Designing a minibinder against a DUF7122 domain-containing protein

A tryptophan set in a loop, with a strand phenylalanine a few residues before it, marked the binding site on this target, a DUF7122 domain-containing protein. The binder was a 63-residue miniprotein. Every structure and every effect on binding described here was computed, and none was measured.

Target sequence, possibly one domain of the protein: MQFLQNNSYRIYFIERFGIPEYVLNTYTFWERGRKVWAFSGELWDINGVEVFGIKALTKGRDLKPSTAFLRIVGKYAKKNVIFLDDNNALAFLRGRELNIDYPADGGYVVVRWKNDVLGCGFYVKKEKRLISLIPSKYRLQETWV

Starting binder: MTLREIQEIKGEEIFERFKETVKSNPKSQFVLDVYEKGGYIYADLSQYEGNLLKDQLRVKLNQ

Here is the predicted structure of the unmutated complex.
């Protein structure tokens, strides 16, 4: 499978989330199939590189940002950010849908609690619904927050 | 030649690059893992801040 560098994916994060360009310029972006990976390191001049970077986007009808990358850069987001209180943050981390009226655009959002980024959500603005897109591997278990 | 000696030889260049990466990123925790799987020797370099995986790299050493 070929890796194709395409740094124009920085524009998605700048325009959708208002993440400063200087933050995104520390990453190169690489297509592999339907996924886009963000890499902050220098590719080593040796054969055999099989995995590098953190999944940033999944391509489909729309670009879907990944919780993994948003947890790294989402603290710099200035647009389409939803801050949750303690109870809603817990529910969101457990994958529960929330009923919340928030001044954000519909679509993919960065969901935050205090100084942390919880992950990616999908805001159905017309219905005031926030859908949790936290993958199961990141979901909160009963024994810790 | 022992398995440990093979791992040390195959990992030497990776280890030197790893040391530079660590020096350049003092706030991060780094994990370098060299292992055998399916007849191949791999080096995995992972970068963390706390429990957050910030970046990663996997190289197959014996192609």
């Amino acid at each position: 499978m070929q890796f194709l560098q395409n740094n124009s994916y920085r524009i998605y994060f700048i325009e959708r989330f208002g993440i400063p360009e200087y933050v995104l310029n520390t990453y190169t972006f690489w297509e592999r199939g339907r996924k886009v990976w963000a890499f902050s390191g220098e590719l080593w001049d040796i054969n055999g590189v099989e995995v590098f970077g953190i999944k940033a986007l999944t391509k489909g009808r729309d670009l879907k940002p990944s919780t993994a990358f948003l947890r790294i850069v989402g603290k710099y987001a200035k647009k389409n950010v939803i801050f949750l209180d303690d109870n809603n943050a817990l529910a969101f981390l457990r994958g529960r849908e929330l009923n919340i009226d928030y001044p954000a655009d519909g679509g993919y959002v960065v969901v935050r609690w205090k100084n942390d980024v919880l992950g990616c959500g999908f805001y159905v603005k017309k219905e005031k619904r926030l859908i949790s897109l936290i993958p199961s591997k990141y979901r909160l278990q009963e024994t810790w927050v | 030649m022992t398995l440990r000696e093979i791992q040390e030889i195959k990992g030497e260049e990776i280890f030197e690059r790893f040391k530079e990466t660590v020096k350049s990123n003092p706030k991060s925790q780094f994990v370098l893992d060299v292992y055998e799987k399916g007849g191949y020797i791999y080096a995995d370099l992972s970068q963390y801040e706390g429990n957050l995986l910030k970046d990663q790299l996997r190289v197959k050493l014996n192609q």

In the starting model, that tryptophan, target Trp44, lay against Arg17 from the binder's first helix, Leu45 from its second strand and Leu57 from its third. The third strand also made backbone hydrogen bonds along the target from Gly48 to Gly53. Each step mutated the working design, meaning the best binder so far.

The first step combined Lys54Glu and Asp55Phe in the third strand. Lys54 had rested on target Ile72, while Asp55 had touched target Phe39 and hydrogen-bonded to target Ser40 and Gly53. Predicted affinity fell, and the pair was discarded. The variant could not be placed confidently. A phenyl ring cannot replace aspartate's hydrogen bonds, which was one plausible cause, although the charge reversal next door may also have mattered.

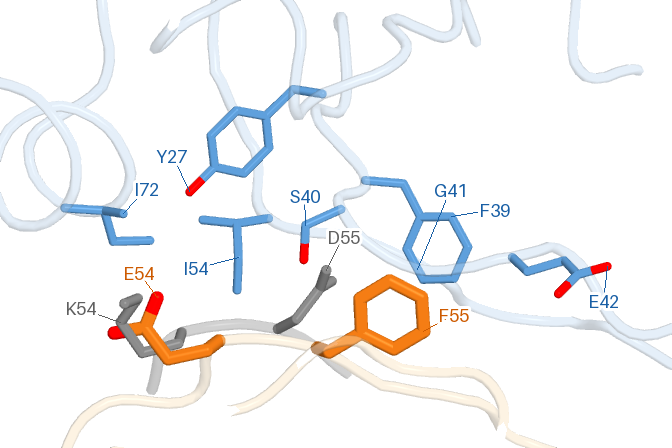
Asp55Phe and Lys54Glu overlaid on the earlier pose near target Phe39, Ser40 and Ile72, with old side chains gray, new ones orange and target residues blue. These views use one predicted model apiece and draw its polar contacts as dashes; the discussion ignores those that don't recur across predictions.

Next came Ile14Leu in the first helix and Tyr42Lys in the second strand. Ile14 had grazed target Trp44 and Ile46, and Tyr42 had brushed target Glu50. The pair was predicted to impair binding greatly and was dropped. No reliable pose emerged. Such light contacts did not explain the loss, so these residues may have supported the binder's own fold.

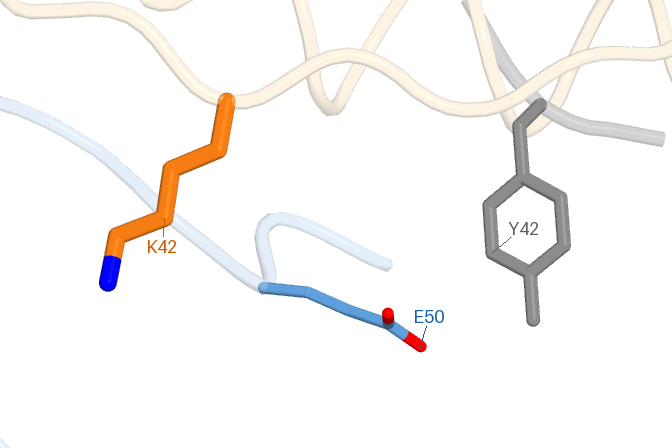
Tyr42Lys beside target Glu50, overlaid on the earlier pose.

Leu52Ile altered a third-strand residue that sat against target Arg71 and Ile72, and Gln63Asp altered the binder's last residue, which skimmed target Asn47 and Gly48. Predicted affinity held level, so neither was adopted. Ile52 touched its partners only lightly and Asp63 just reached target Gly48, suggesting some tolerance at both ends of the interface.

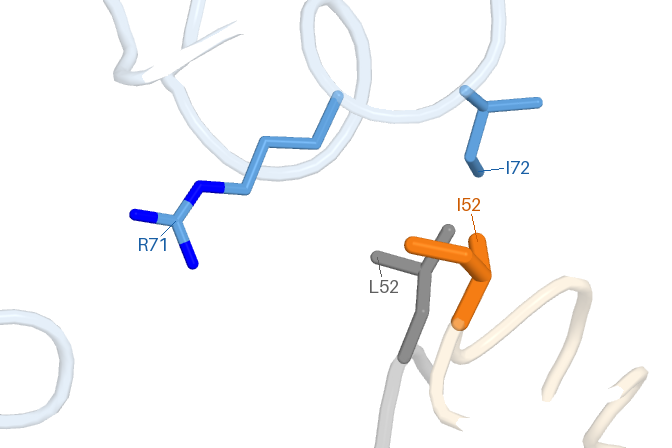
Leu52Ile with target Arg71 and Ile72.

The following step paired Leu57Phe with Gln63His. Leu57 had nestled against target Trp44 and Val49, whereas Gln63 lay at the fringe. The modelled interaction got weaker, and the starting design stayed. The variant's placement was uncertain, but a rigid aromatic ring may have been too bulky for the space leucine filled.

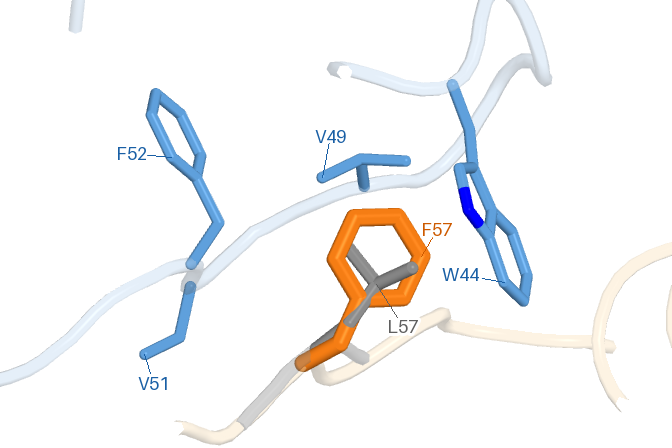
Leu57Phe among target Trp44, Val49, Val51 and Phe52.

Ile14Trp, at the light contact with target Trp44 and Ile46, was tried with Arg58Gly. In the third strand, Arg58 had made backbone hydrogen bonds with target Glu50 and Val51 and leaned on that valine. Predicted affinity fell steeply, and both were rejected. There was no dependable complex to inspect. Flexible glycine could have loosened the pairing strand, and tryptophan could have crowded the helix.

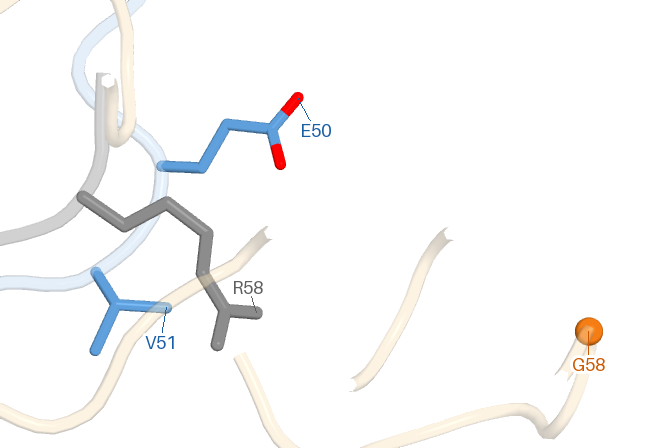
Arg58Gly overlaid on the earlier pose near target Glu50 and Val51.

Lys23Ser changed a loop residue with no lasting target contact, and Gln47Met changed a second-strand residue that just reached target Ser40. Together they were predicted to improve binding, and both entered the working design. Ser23 still had no steady partner and Met47 still only brushed target Ser40, so the contacts left the gain unexplained.

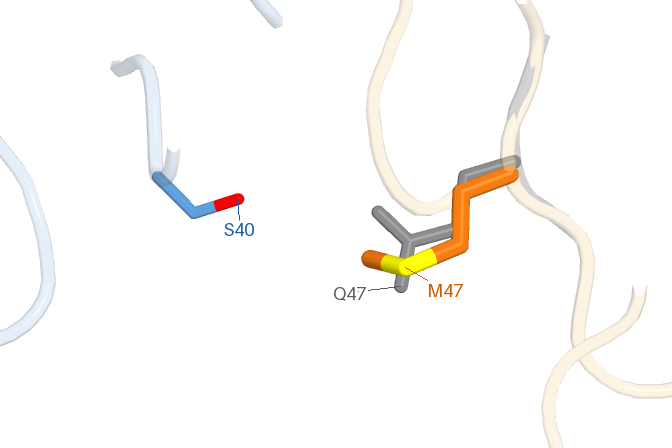
Gln47Met beside target Ser40.

Gln56Ile and Val59Ile followed in the third strand. Gln56 had lain against target Val51 and bonded to target Gly53 through both backbone and side chain, while Val59 had touched target Ile46 and Gly48. The modelled interaction was essentially unchanged, and neither was kept. Ile56 retained only the backbone bond, Ile59 preserved valine's contacts, and binder Tyr42 settled onto target Glu50. Isoleucine's preference for strands may have offset the losses.

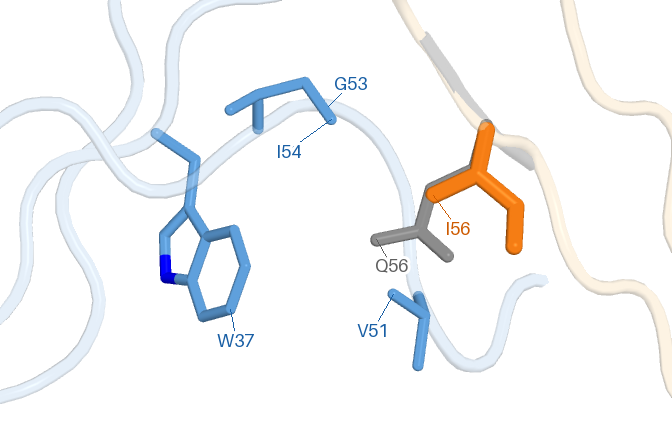
Gln56Ile with target Trp37, Val51, Gly53 and Ile54.

Arg17Tyr was then combined with Arg58Pro. In the working design, Arg17 shared a backbone hydrogen bond with target Glu42, and Arg58 paired with target Glu50 and Val51. A large fall in predicted affinity ruled the pair out. No trustworthy pose was found. Proline lacks the amide hydrogen used in strand pairing, making it the likelier culprit, though it was not tested alone.

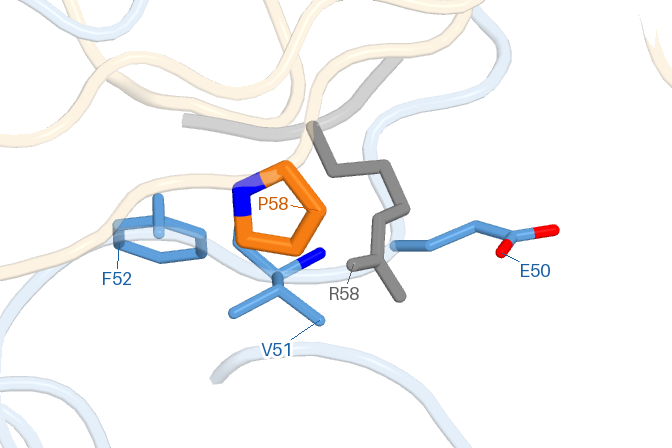
Arg58Pro overlaid on the earlier pose by target Glu50, Val51 and Phe52.

The next mutations were Tyr42Arg, at the faint contact with target Glu50, and Val59Ser, where valine met target Ile46 and Gly48. The modelled interaction became much weaker, and the working design stood. The binding mode was unresolved. Serine probably gave up useful nonpolar packing, and arginine, like lysine before it, may have been a poor substitute for the tyrosine ring despite the nearby negative charge.

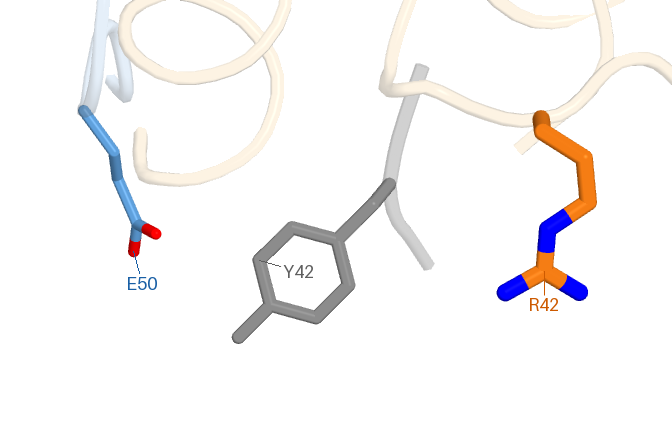
Tyr42Arg and target Glu50, overlaid on the earlier pose.

Leu45Gly came with Lys54Met. By now Leu45 had no persistent target contact, and Lys54 only grazed target Ile54 and Ile72. The mutations were predicted to impair binding severely and were set aside. The variant had no well-defined placement, and the old contacts offered little explanation. Glycine may have destabilized the binder's second strand.

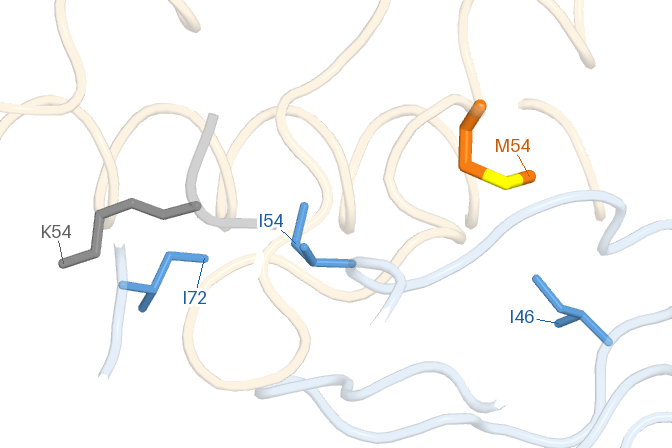
Lys54Met overlaid on the earlier pose near target Ile54 and Ile72.

Another step joined Phe18Met in the first helix with Leu45Ile. Phe18 had rested on target Phe39 and Gly41, while Leu45 had no regular partner on the target. Predicted affinity rose sharply, and both were carried forward. Met18 kept the contact with target Phe39, and Ile45 gained none. Elsewhere, binder Thr21 met target Trp44, binder Val22 met target Phe39, and binder Ser23 formed a backbone hydrogen bond with target Ser40. Repacking within the binder may have seated the helix end and its loop more closely.

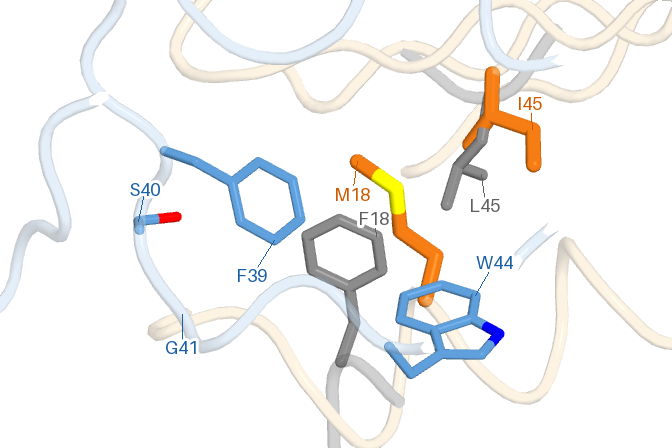
Phe18Met and Leu45Ile with target Phe39, Ser40, Gly41 and Trp44.

Met18Phe then restored the original helix residue, alongside Lys54Leu. Met18 had touched target Phe39, and Lys54 had lain on target Ile72. The modelled interaction got stronger, making this the working design. Both new residues kept those partners. Binder Thr21 added target Phe39 and binder Ser23 bonded further to target Ser40, though binder Leu57 lost a contact with target Phe52. Leucine plausibly suited the nonpolar isoleucine better than charged lysine had, but the returning ring could also have contributed.

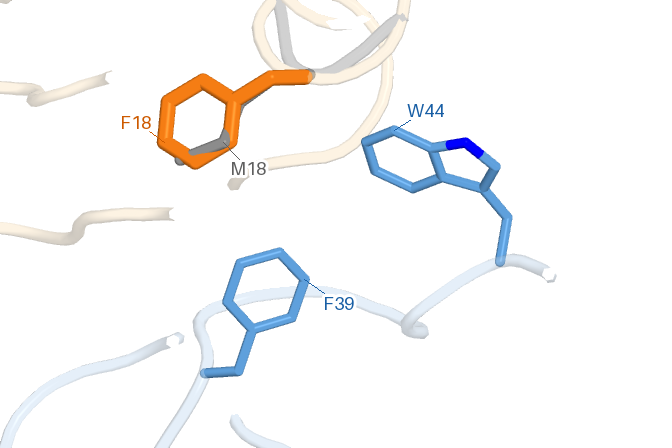
Met18Phe beside target Phe39 and Trp44.

Leu53Asn and Leu57Ile replaced two third-strand leucines, the first touching target Ile54 and the second target Trp44, Ile46 and Val49. Predicted affinity hardly moved, and the leucines stayed. Asn53 only skimmed target Ile54 and Ile72, Ile57 lay against target Val49 and Phe52, and binder Asp55 lost its bond to target Gly53. New packing may have compensated, with binder Ile14 on target Trp44 and Ile46, and binder Gln56 on target Ile54.

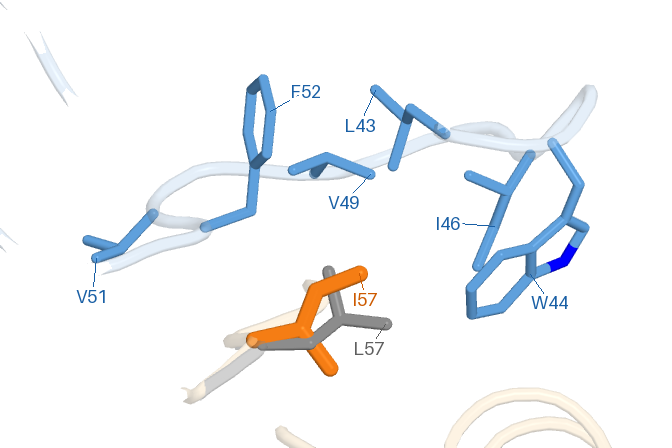
Leu57Ile among target Trp44, Ile46, Val49 and Phe52.

Leu54Met was tested with Arg58Met. Leu54 had sat on target Ile72, and Arg58 now had a salt bridge to target Glu50 besides its earlier contacts. The modelled interaction was about as strong as before, so neither was retained. Met54 kept leucine's partner, while Met58 preserved the backbone pairing and lay against target Glu50 and Val51. Binder Asp55 again lost its bond to target Gly53. The salt bridge appeared dispensable when packing replaced it.

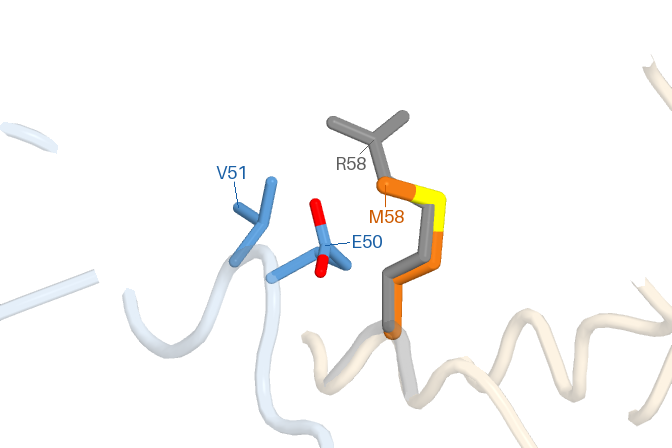
Arg58Met with target Glu50 and Val51.

Leu57Ile returned with Arg58His, changing the leucine against target Trp44, Ile46 and Val49 and the arginine against target Glu50 and Val51. The pair was predicted to leave binding much the same and was not taken up. Ile57 again met target Val49 and Phe52, and His58 held the backbone bonds without the salt bridge. Target Ile46 traded binder Val59 for binder Ile14, and the bond from binder Asp55 to target Gly53 disappeared. At position 58, strand pairing seemed to matter more than charge.

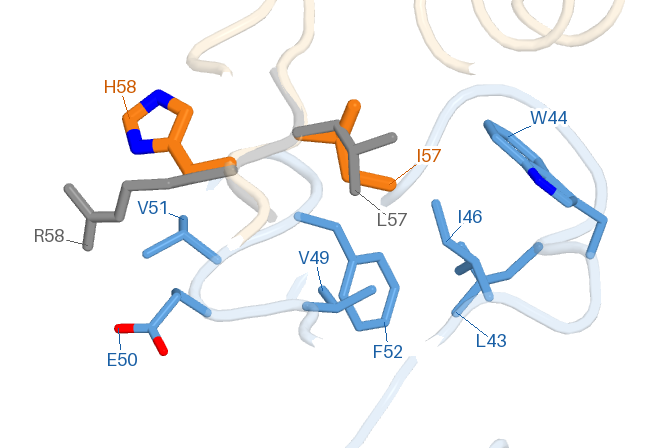
Leu57Ile and Arg58His near target Trp44, Val49, Glu50 and Phe52.

Phe18Asn was paired with Gln56Ile. Phe18 had pressed on target Phe39, and Gln56 had engaged target Val51 and Gly53. Predicted affinity dropped a long way, and the variant was discarded. Asn18 hydrogen-bonded to target Ser40, Ile56 kept only its backbone bond, and binder Tyr42 and Arg58 packed against target Glu50. However, binder Thr21 and Val22 left target Phe39, and binder Ser23 lost its backbone pairing with target Ser40. Since Gln56Ile had been tolerated in an earlier pair, the small polar residue at position 18 was the likelier cause.

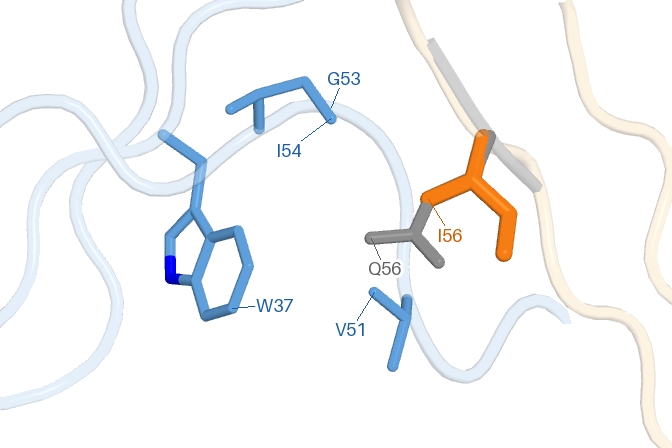
Gln56Ile beside target Val51, Gly53 and Ile54.

Tyr42Asn and Leu53Asp changed the tyrosine that brushed target Glu50 and the leucine that covered target Ile54. The modelled interaction weakened greatly, and neither was kept. The binder could not be positioned reliably. Asparagine had been tolerated at position 53, so a charge beside the target's nonpolar surface may have been costly, as may another loss of the tyrosine.

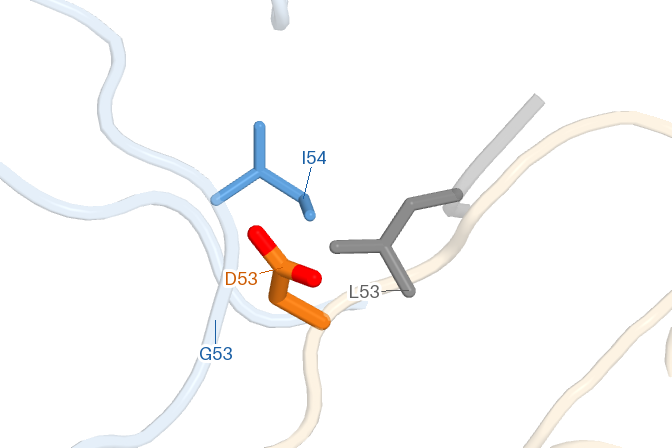
Leu53Asp overlaid on the earlier pose at target Gly53 and Ile54.

Gln56Met and Leu57Ser altered neighbours, the first facing target Val51 and Gly53 and the second target Trp44, Ile46 and Val49. They were predicted to impair binding heavily and were rejected. Met56 retained only its backbone bond, and Ser57 touched only target Trp44. Binder Ile14 and Ile45 moved onto that tryptophan and binder Phe30 met target Leu43, but binder Phe18 and Thr21 lost target Phe39, and Thr21 also left the tryptophan. Serine was probably too small and polar for this hydrophobic patch, prompting a rearrangement.

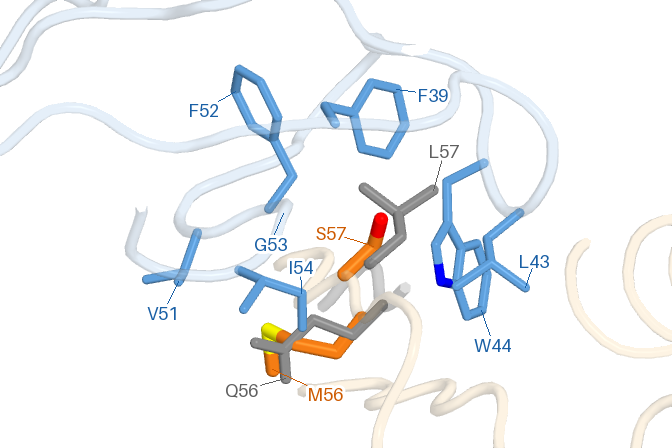
Gln56Met and Leu57Ser with target Phe39, Trp44, Val51 and Gly53.

The best design overall came from the Met18Phe and Lys54Leu step. It differed from the start by Lys23Ser, Leu45Ile, Gln47Met and Lys54Leu, with far higher predicted affinity and a confidently modelled interface.

Final binder: MTLREIQEIKGEEIFERFKETVSSNPKSQFVLDVYEKGGYIYADISMYEGNLLLDQLRVKLNQ

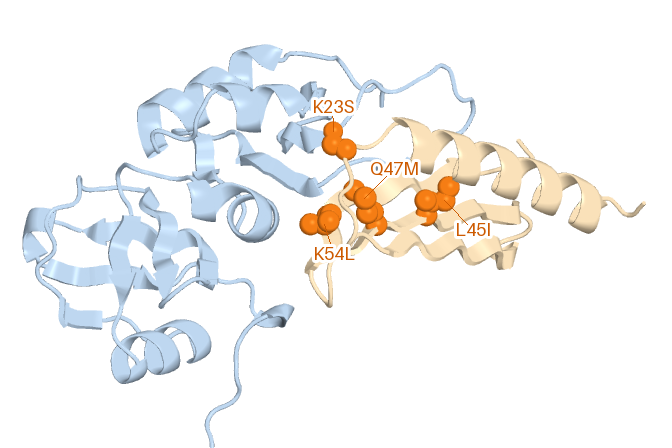
The final complex, with the target pale blue, the binder pale orange and side chains that differ from the start as orange spheres.

The predictions favored a binder strand whose backbone at positions 56, 58 and 60 paired with the target from Gly48 to Gly53. Along it, they favored medium-sized nonpolar side chains: leucine or methionine at 54 against target Ile72, leucine or isoleucine at 57 near target Val49, and valine or isoleucine at 59 against target Ile46. Binder Asp55 supplied hydrogen bonds to target Ser40, and binder Lys60, never varied, formed a salt bridge with target Glu50. Position 58 accepted arginine, methionine or histidine.

They also favored a second patch over target Phe39, Ser40 and Trp44, built from phenylalanine or methionine at binder position 18 together with Thr21, Val22 and Ser23, with the binder's Tyr42 and Ile45 as likely structural support. Because mutations came in pairs, individual blame remained an inference, but the predictions disfavored variants with glycine or proline in the strands, small polar residues at 18, 57 or 59, acidic residues at 53 or 54, phenylalanine at 55 or 57, or replacements of Ile14 or Tyr42.